# Designing a minibinder for a MIP18 family-like protein

The target is a MIP18 family-like domain-containing protein from the Bacteroidota/Chlorobiota group.

Target sequence: MERDFLRDGREADDLSELEDGMVQVMRTIYDPEIPVPIWDLGLIYGWTIEDAPEADGKDVTVKMTLTAPNCPAAETLPAEVEQGVNALEGVAHAKIDLVFVPSYSMEMLSDEARLTLGFM

Starting binder, 89 residues: MSEPEERILRNLRRAKEIVEEEADPGAKDYAMIPLHYARKLMREHPISEEARRKVERILEEIERAEYYNEEVERIVRKIRELIRELERR

The site consists mostly of target loops, around Asp31 to Pro35, Thr67 to Pro72 and Ser103 to Ser105, with helical residues such as Met106 and Leu117 alongside. The binder faces it with helices 1 and 2 and the loop between them. All structures and outcomes here are computed, not measured, and real binding may differ.

Each mutant is made from, and compared with, the current lead, initially the starting binder.

## p.Arg10His

Is the p.Arg10His mutant better, worse or tied?

Prediction: Worse. Arg10, in binder helix 1, forms a salt bridge with target Glu33. Histidine is shorter and mostly neutral, so it probably cannot replace that pairing, and the mutant has no reliable modelled placement.

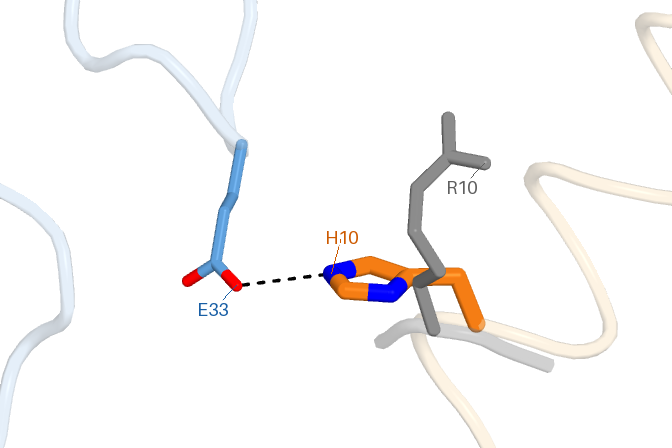
The p.Arg10His mutation by target Glu33, with the old side chain gray, the new one orange and target residues blue. The close-ups each come from a single predicted structure, whose polar contacts are dashed; a bond that most other predictions lack is treated as absent in the text.

## p.Tyr30Gly

Does the p.Tyr30Gly mutant hold onto the target as well as before?

Prediction: Yes, and even better. In binder helix 2, Tyr30 lies against target Thr67, Ala68, Pro69 and Tyr104 and hydrogen-bonds to the Tyr104 backbone. Glycine only grazes Thr67 and Tyr104, and binder Glu21 loses its hydrogen bond to target Asn70. These losses do not explain the gain; perhaps removing the side chain lets the helix settle more comfortably. This mutant becomes the current lead.

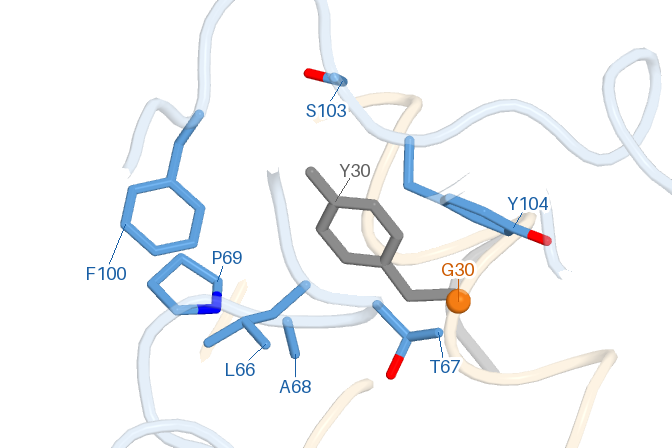
The p.Tyr30Gly mutation among target Thr67, Ala68, Pro69 and Tyr104.

## p.Asp29Glu

How would you describe the impact of p.Asp29Glu on binding?

Prediction: Negative, most likely. Asp29, in binder helix 2, rests against target Ser105 and Met106 and hydrogen-bonds to the Met106 backbone. Glutamate retains only a faint contact with Met106, suggesting that its extra length misplaces the carboxylate.

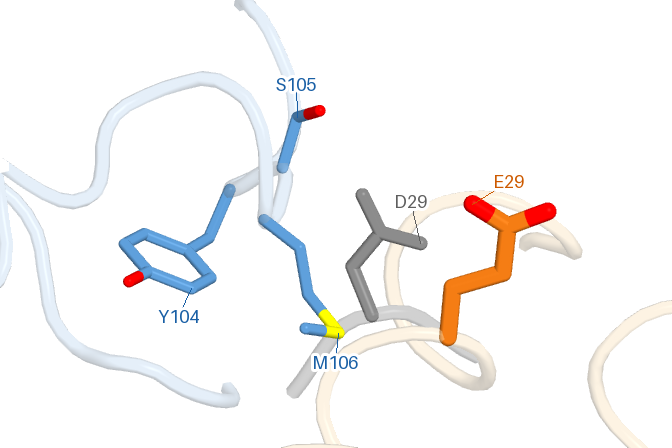
The p.Asp29Glu mutation beside target Tyr104, Ser105 and Met106.

## p.Asn11His

How does p.Asn11His affect recognition of the target?

Prediction: Recognition suffers greatly. Asn11, in binder helix 1, only brushes target Glu33 and Ile34, yet with histidine the complex cannot be modelled with confidence. The ring may be too bulky so near this loop.

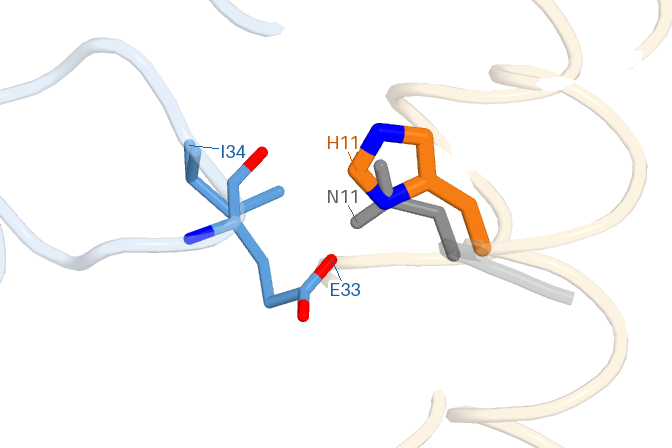
The p.Asn11His mutation near target Glu33 and Ile34.

## p.Asp29Asn

Is the p.Asp29Asn mutant a poorer binder than the current lead?

Prediction: Yes, a much poorer one. Asparagine stays against target Ser105 but loses aspartate's contact and backbone hydrogen bond with Met106. Since glutamate keeps the charge and asparagine the size, binder position 29 appears to need both.

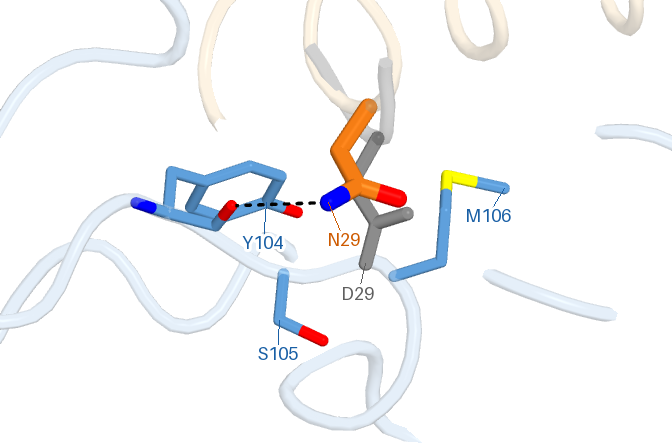
The p.Asp29Asn mutation beside target Tyr104, Ser105 and Met106.

## p.Ile33Tyr

What would happen to binding if p.Ile33Tyr were introduced?

Prediction: It would probably weaken sharply. Ile33, in binder helix 2, nestles among target Ile34, Tyr104, Met106, Leu109 and Leu117. The mutant has no dependable placement, plausibly because a long ring with a polar tip overfills this hydrophobic patch.

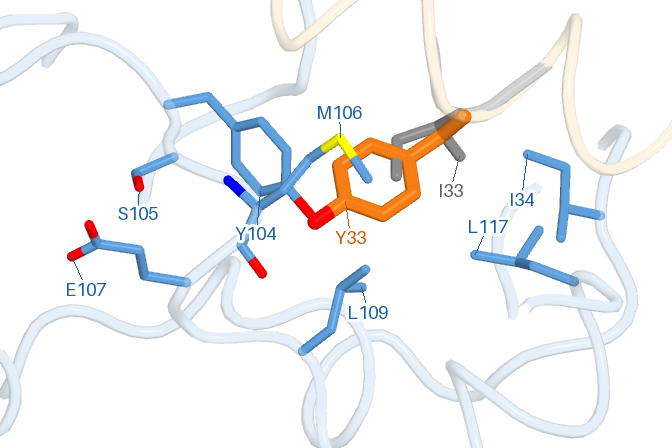
The p.Ile33Tyr mutant laid onto the earlier design's pose, with target Ile34, Tyr104, Met106, Leu109 and Leu117.

## p.Pro34Tyr

Which tag suits the p.Pro34Tyr mutant: better, worse or tie?

Prediction: Better, by a wide margin. Pro34, in binder helix 2, scarcely reaches target Ile34. Tyrosine fits against target Asp31, Glu33, Ile34 and Thr67, hydrogen-bonding to Asp31 and Thr67. Binder Asn11 also gains a hydrogen bond to the target's Glu33 backbone, and binder Ile33 now meets target Thr67.

The ring probably fills unused space while its hydroxyl finds polar partners, and removing proline may also steady the helix. This mutant becomes the current lead, with Gly30 retained.

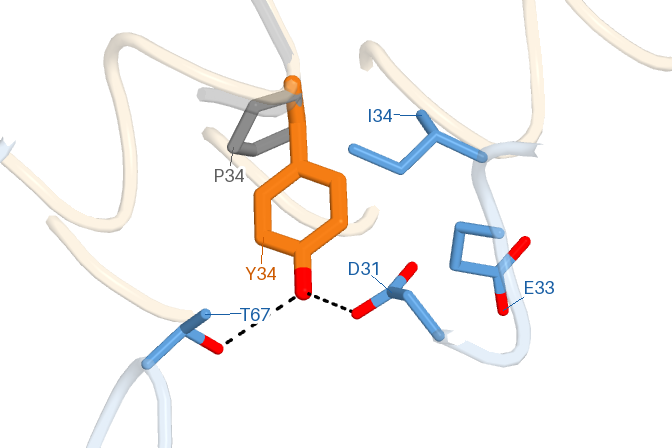
The p.Pro34Tyr mutation among target Asp31, Glu33, Ile34 and Thr67.

## p.His36Tyr

Does the p.His36Tyr mutant grip the target as well as the current lead?

Prediction: Yes, about as well. His36, in binder helix 2, leans against target Phe119. Tyrosine adds Met106 and Leu117, while binder Glu22 loses its hydrogen bond to the target's Asn70 backbone. Either ring seems to suit this nonpolar surface, and His36 stays.

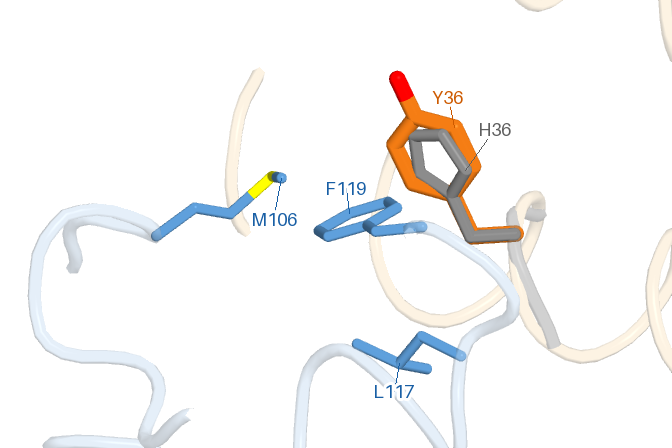
The p.His36Tyr mutation near target Met106, Leu117 and Phe119.

## p.Arg14Lys

What impact does p.Arg14Lys have on binding?

Prediction: Negligible, most likely. Arg14, in binder helix 1, starts out bonded to target Asp31 and Thr67, but in the current lead it rests against Cys71 and Pro72. Lysine only skims these two and Glu33, so the close contact appears dispensable. Arg14 stays.

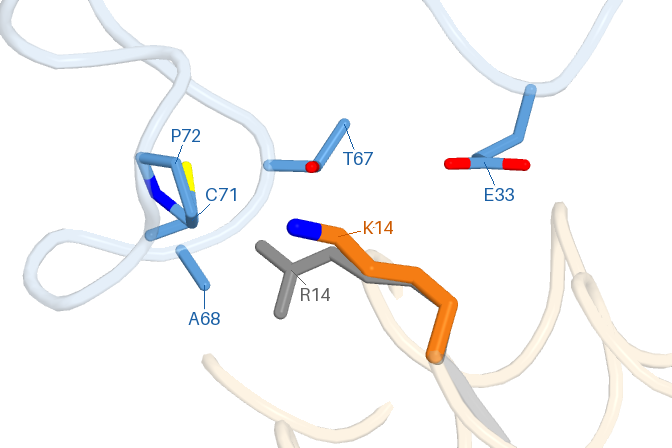
The p.Arg14Lys mutation near target Glu33, Cys71 and Pro72.

## p.Tyr37Gln

Can you help me understand what p.Tyr37Gln does to recognition?

Prediction: Recognition suffers. Tyr37, in binder helix 2, covers target Ile34, Pro35 and Leu117. Glutamine keeps the first two and hydrogen-bonds to the Glu33 backbone, but loses Leu117. Binder Asn11 and Glu22 lose their hydrogen bonds to the target backbone, and binder Ile33 trades target Thr67 for Leu41 and Leu109. A broad ring probably suits this hydrophobic surface better than a polar amide.

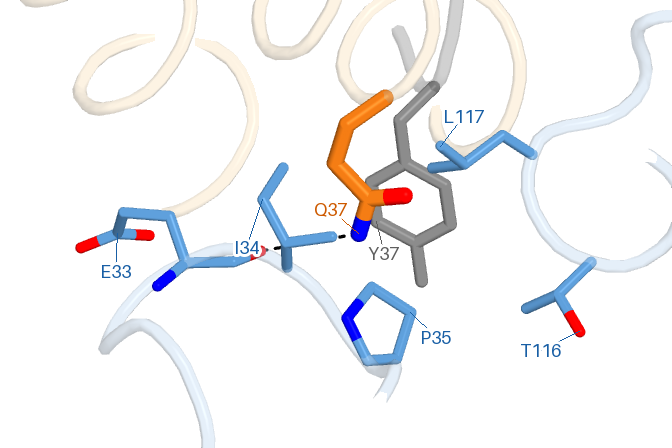
The p.Tyr37Gln mutation by target Glu33, Ile34, Pro35 and Leu117.

## p.Lys40Met

Does p.Lys40Met make a poorer binder than the current lead?

Prediction: No, a roughly equivalent one. Lys40, in binder helix 2, runs along target Thr116, Leu117 and Gly118 and hydrogen-bonds to the Thr116 backbone. Methionine touches them only lightly and lacks the bond, suggesting that neither it nor the charge is essential. Lys40 stays.

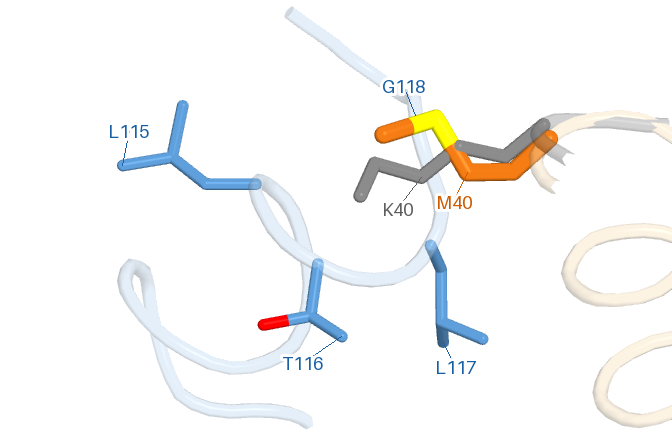
The p.Lys40Met mutation beside target Thr116, Leu117 and Gly118.

## p.Gly30Thr

Suppose the binder carried p.Gly30Thr: what would happen to binding?

Prediction: It would probably weaken a great deal. Where glycine grazes target Thr67 and Tyr104, threonine presses against Thr67 and hydrogen-bonds to its backbone. Binder Ile33 gains target Leu109, and binder Arg39 bonds to the Gly118 backbone. However, binder Glu22, Asp29 and Ile33 lose their links to target Asn70, Tyr104 and Thr67, respectively. A side chain here, especially one branched near the backbone, may push the helix out of position.

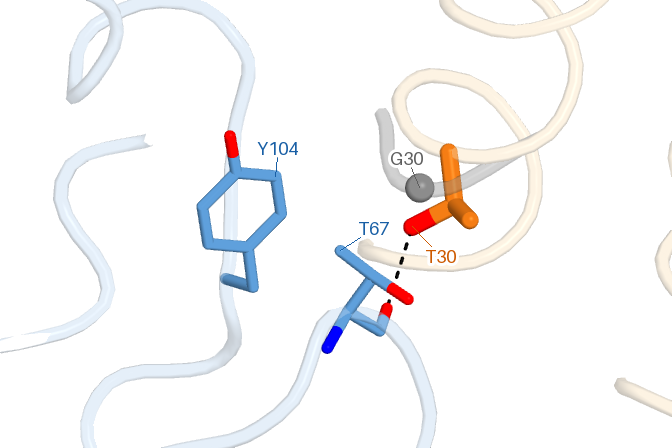
The p.Gly30Thr mutation near target Thr67 and Tyr104.

## p.Arg10Trp

Would you tag the p.Arg10Trp mutant better, worse or tied?

Prediction: Worse. Tryptophan makes only glancing contact with target Glu33, and arginine's salt bridge is gone. As with histidine, a ring seems a poor substitute for a long, positively charged side chain.

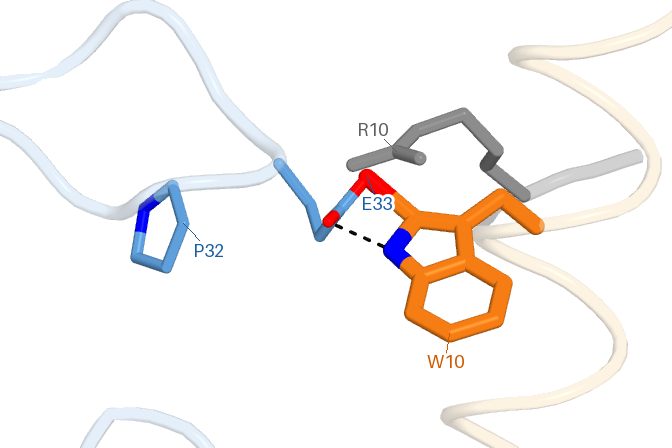
The p.Arg10Trp mutation near target Pro32 and Glu33.

## p.Ile18Met

Does the p.Ile18Met mutant still hold the target as well as before?

Prediction: No, it holds on less well. Ile18, in binder helix 1, sits against target Ala68. Methionine also reaches Thr67, but binder Ile33 and Tyr34 lose their packing with that residue, and binder Glu22 loses its bond to target Asn70. The longer chain may be displacing more useful contacts.

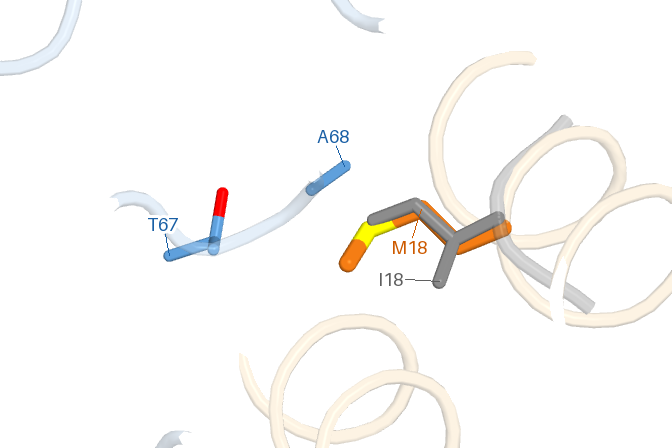
The p.Ile18Met mutation beside target Thr67 and Ala68.

## p.Gly30His

How would you describe the effect of p.Gly30His on binding?

Prediction: Negative, most likely. Histidine turns glycine's light contacts with target Thr67 and Tyr104 into firm ones and hydrogen-bonds to the Thr67 backbone. Again, binder Glu22 and Ile33 lose target Asn70 and Thr67, respectively. Glycine outperforms tyrosine, threonine and histidine in the predictions, so this spot seems best left empty, although size alone cannot explain why threonine costs more than histidine.

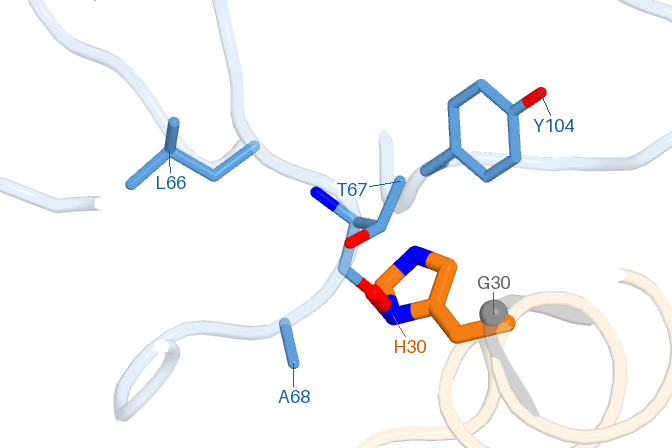
The p.Gly30His mutation near target Thr67, Ala68 and Tyr104.

## p.Arg14Leu

How well does the binder recognise the target with p.Arg14Leu?

Prediction: Recognition looks essentially the same. Leucine swaps arginine's contacts with target Cys71 and Pro72 for slight ones with Glu33 and Pro72. Binder Ile33 trades target Thr67 for Leu109, and binder Glu22 loses its bond to target Asn70. Position 14 appears not to need a charge, and Arg14 stays.

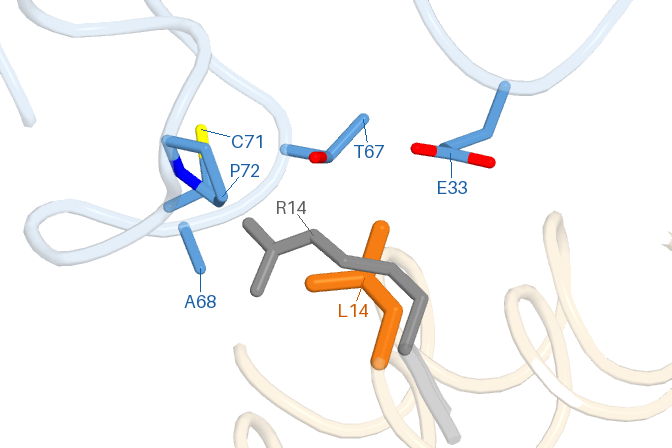
The p.Arg14Leu mutation near target Glu33, Cys71 and Pro72.

## p.Glu22Ser

Is the p.Glu22Ser mutant a poorer binder than the current lead?

Prediction: No, a comparable one. Glu22, in the binder's connecting loop, lies against target Pro69 and hydrogen-bonds to the Asn70 backbone. Serine makes no lasting contact, so losing this bond is unlikely by itself to explain the setbacks in other mutants. Glu22 stays.

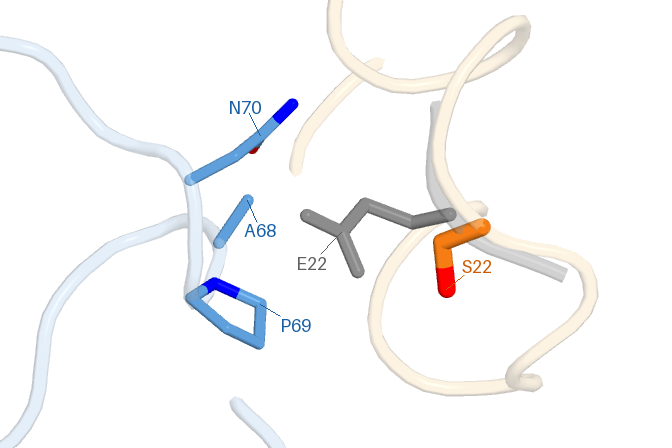
The p.Glu22Ser mutation near target Ala68, Pro69 and Asn70.

## p.Glu21Ala

If p.Glu21Ala were introduced, what would become of binding?

Prediction: Probably little change at all. Glu21, in binder helix 1, hardly meets target Asn70. Alanine sits more snugly against it, while binder Glu22 loses its bond to the Asn70 backbone. This edge of the site seems tolerant, and Glu21 stays.

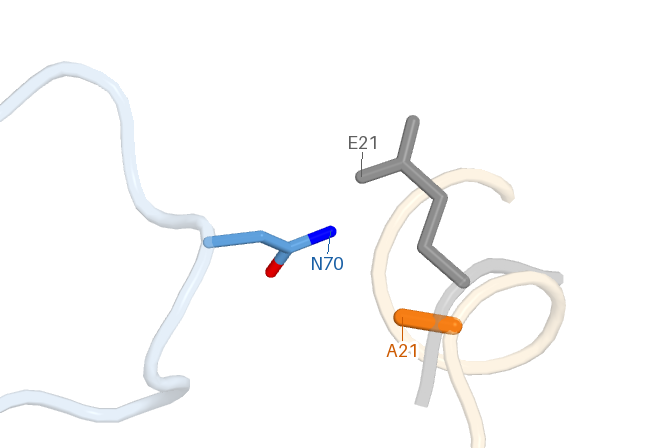
The p.Glu21Ala mutation beside target Asn70.

## The resulting design

The best design carries p.Tyr30Gly and p.Pro34Tyr. It is predicted to bind far better than the starting binder, with a confidently modelled interface.

Final sequence: MSEPEERILRNLRRAKEIVEEEADPGAKDGAMIYLHYARKLMREHPISEEARRKVERILEEIERAEYYNEEVERIVRKIRELIRELERR

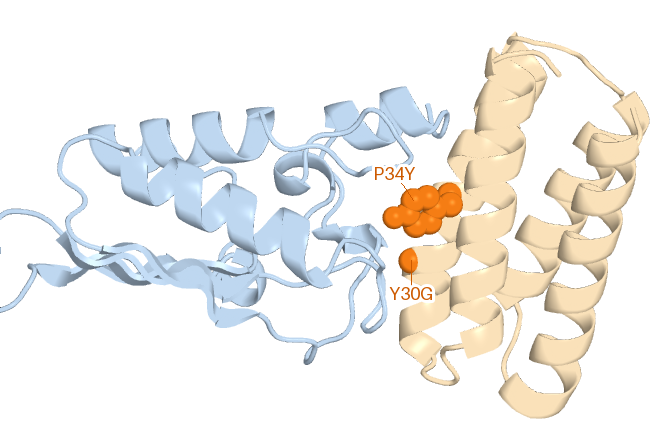
The whole final complex, with the target pale blue, the binder pale orange and side chains that differ from the start as orange spheres.

## What this target wants from a binder

The predictions favor an interface centred on binder helix 2. Position 34 benefits from tyrosine, which offers a ring and hydrogen bonds to target Asp31 and Thr67. Position 33 suits a compact hydrophobic residue such as isoleucine, and position 37 an aromatic one over target Ile34, Pro35 and Leu117. Position 29 prefers aspartate's short, charged side chain beside target Ser105 and Met106, while position 30 does best as glycine.

On binder helix 1, they favor Arg10 paired with target Glu33, the small polar Asn11 at that residue's backbone, and Ile18 against target Ala68. Binder positions 14, 21, 22, 36 and 40 tolerate the replacements tried, without gaining from them.

The predictions argue against adding a side chain at binder position 30, enlarging 11, 18 or 33, changing the length or charge at 29, or giving up the charge at 10 or the ring at 37. A new contact is not enough in itself, particularly near target Thr67, where it can come at the expense of neighbouring ones.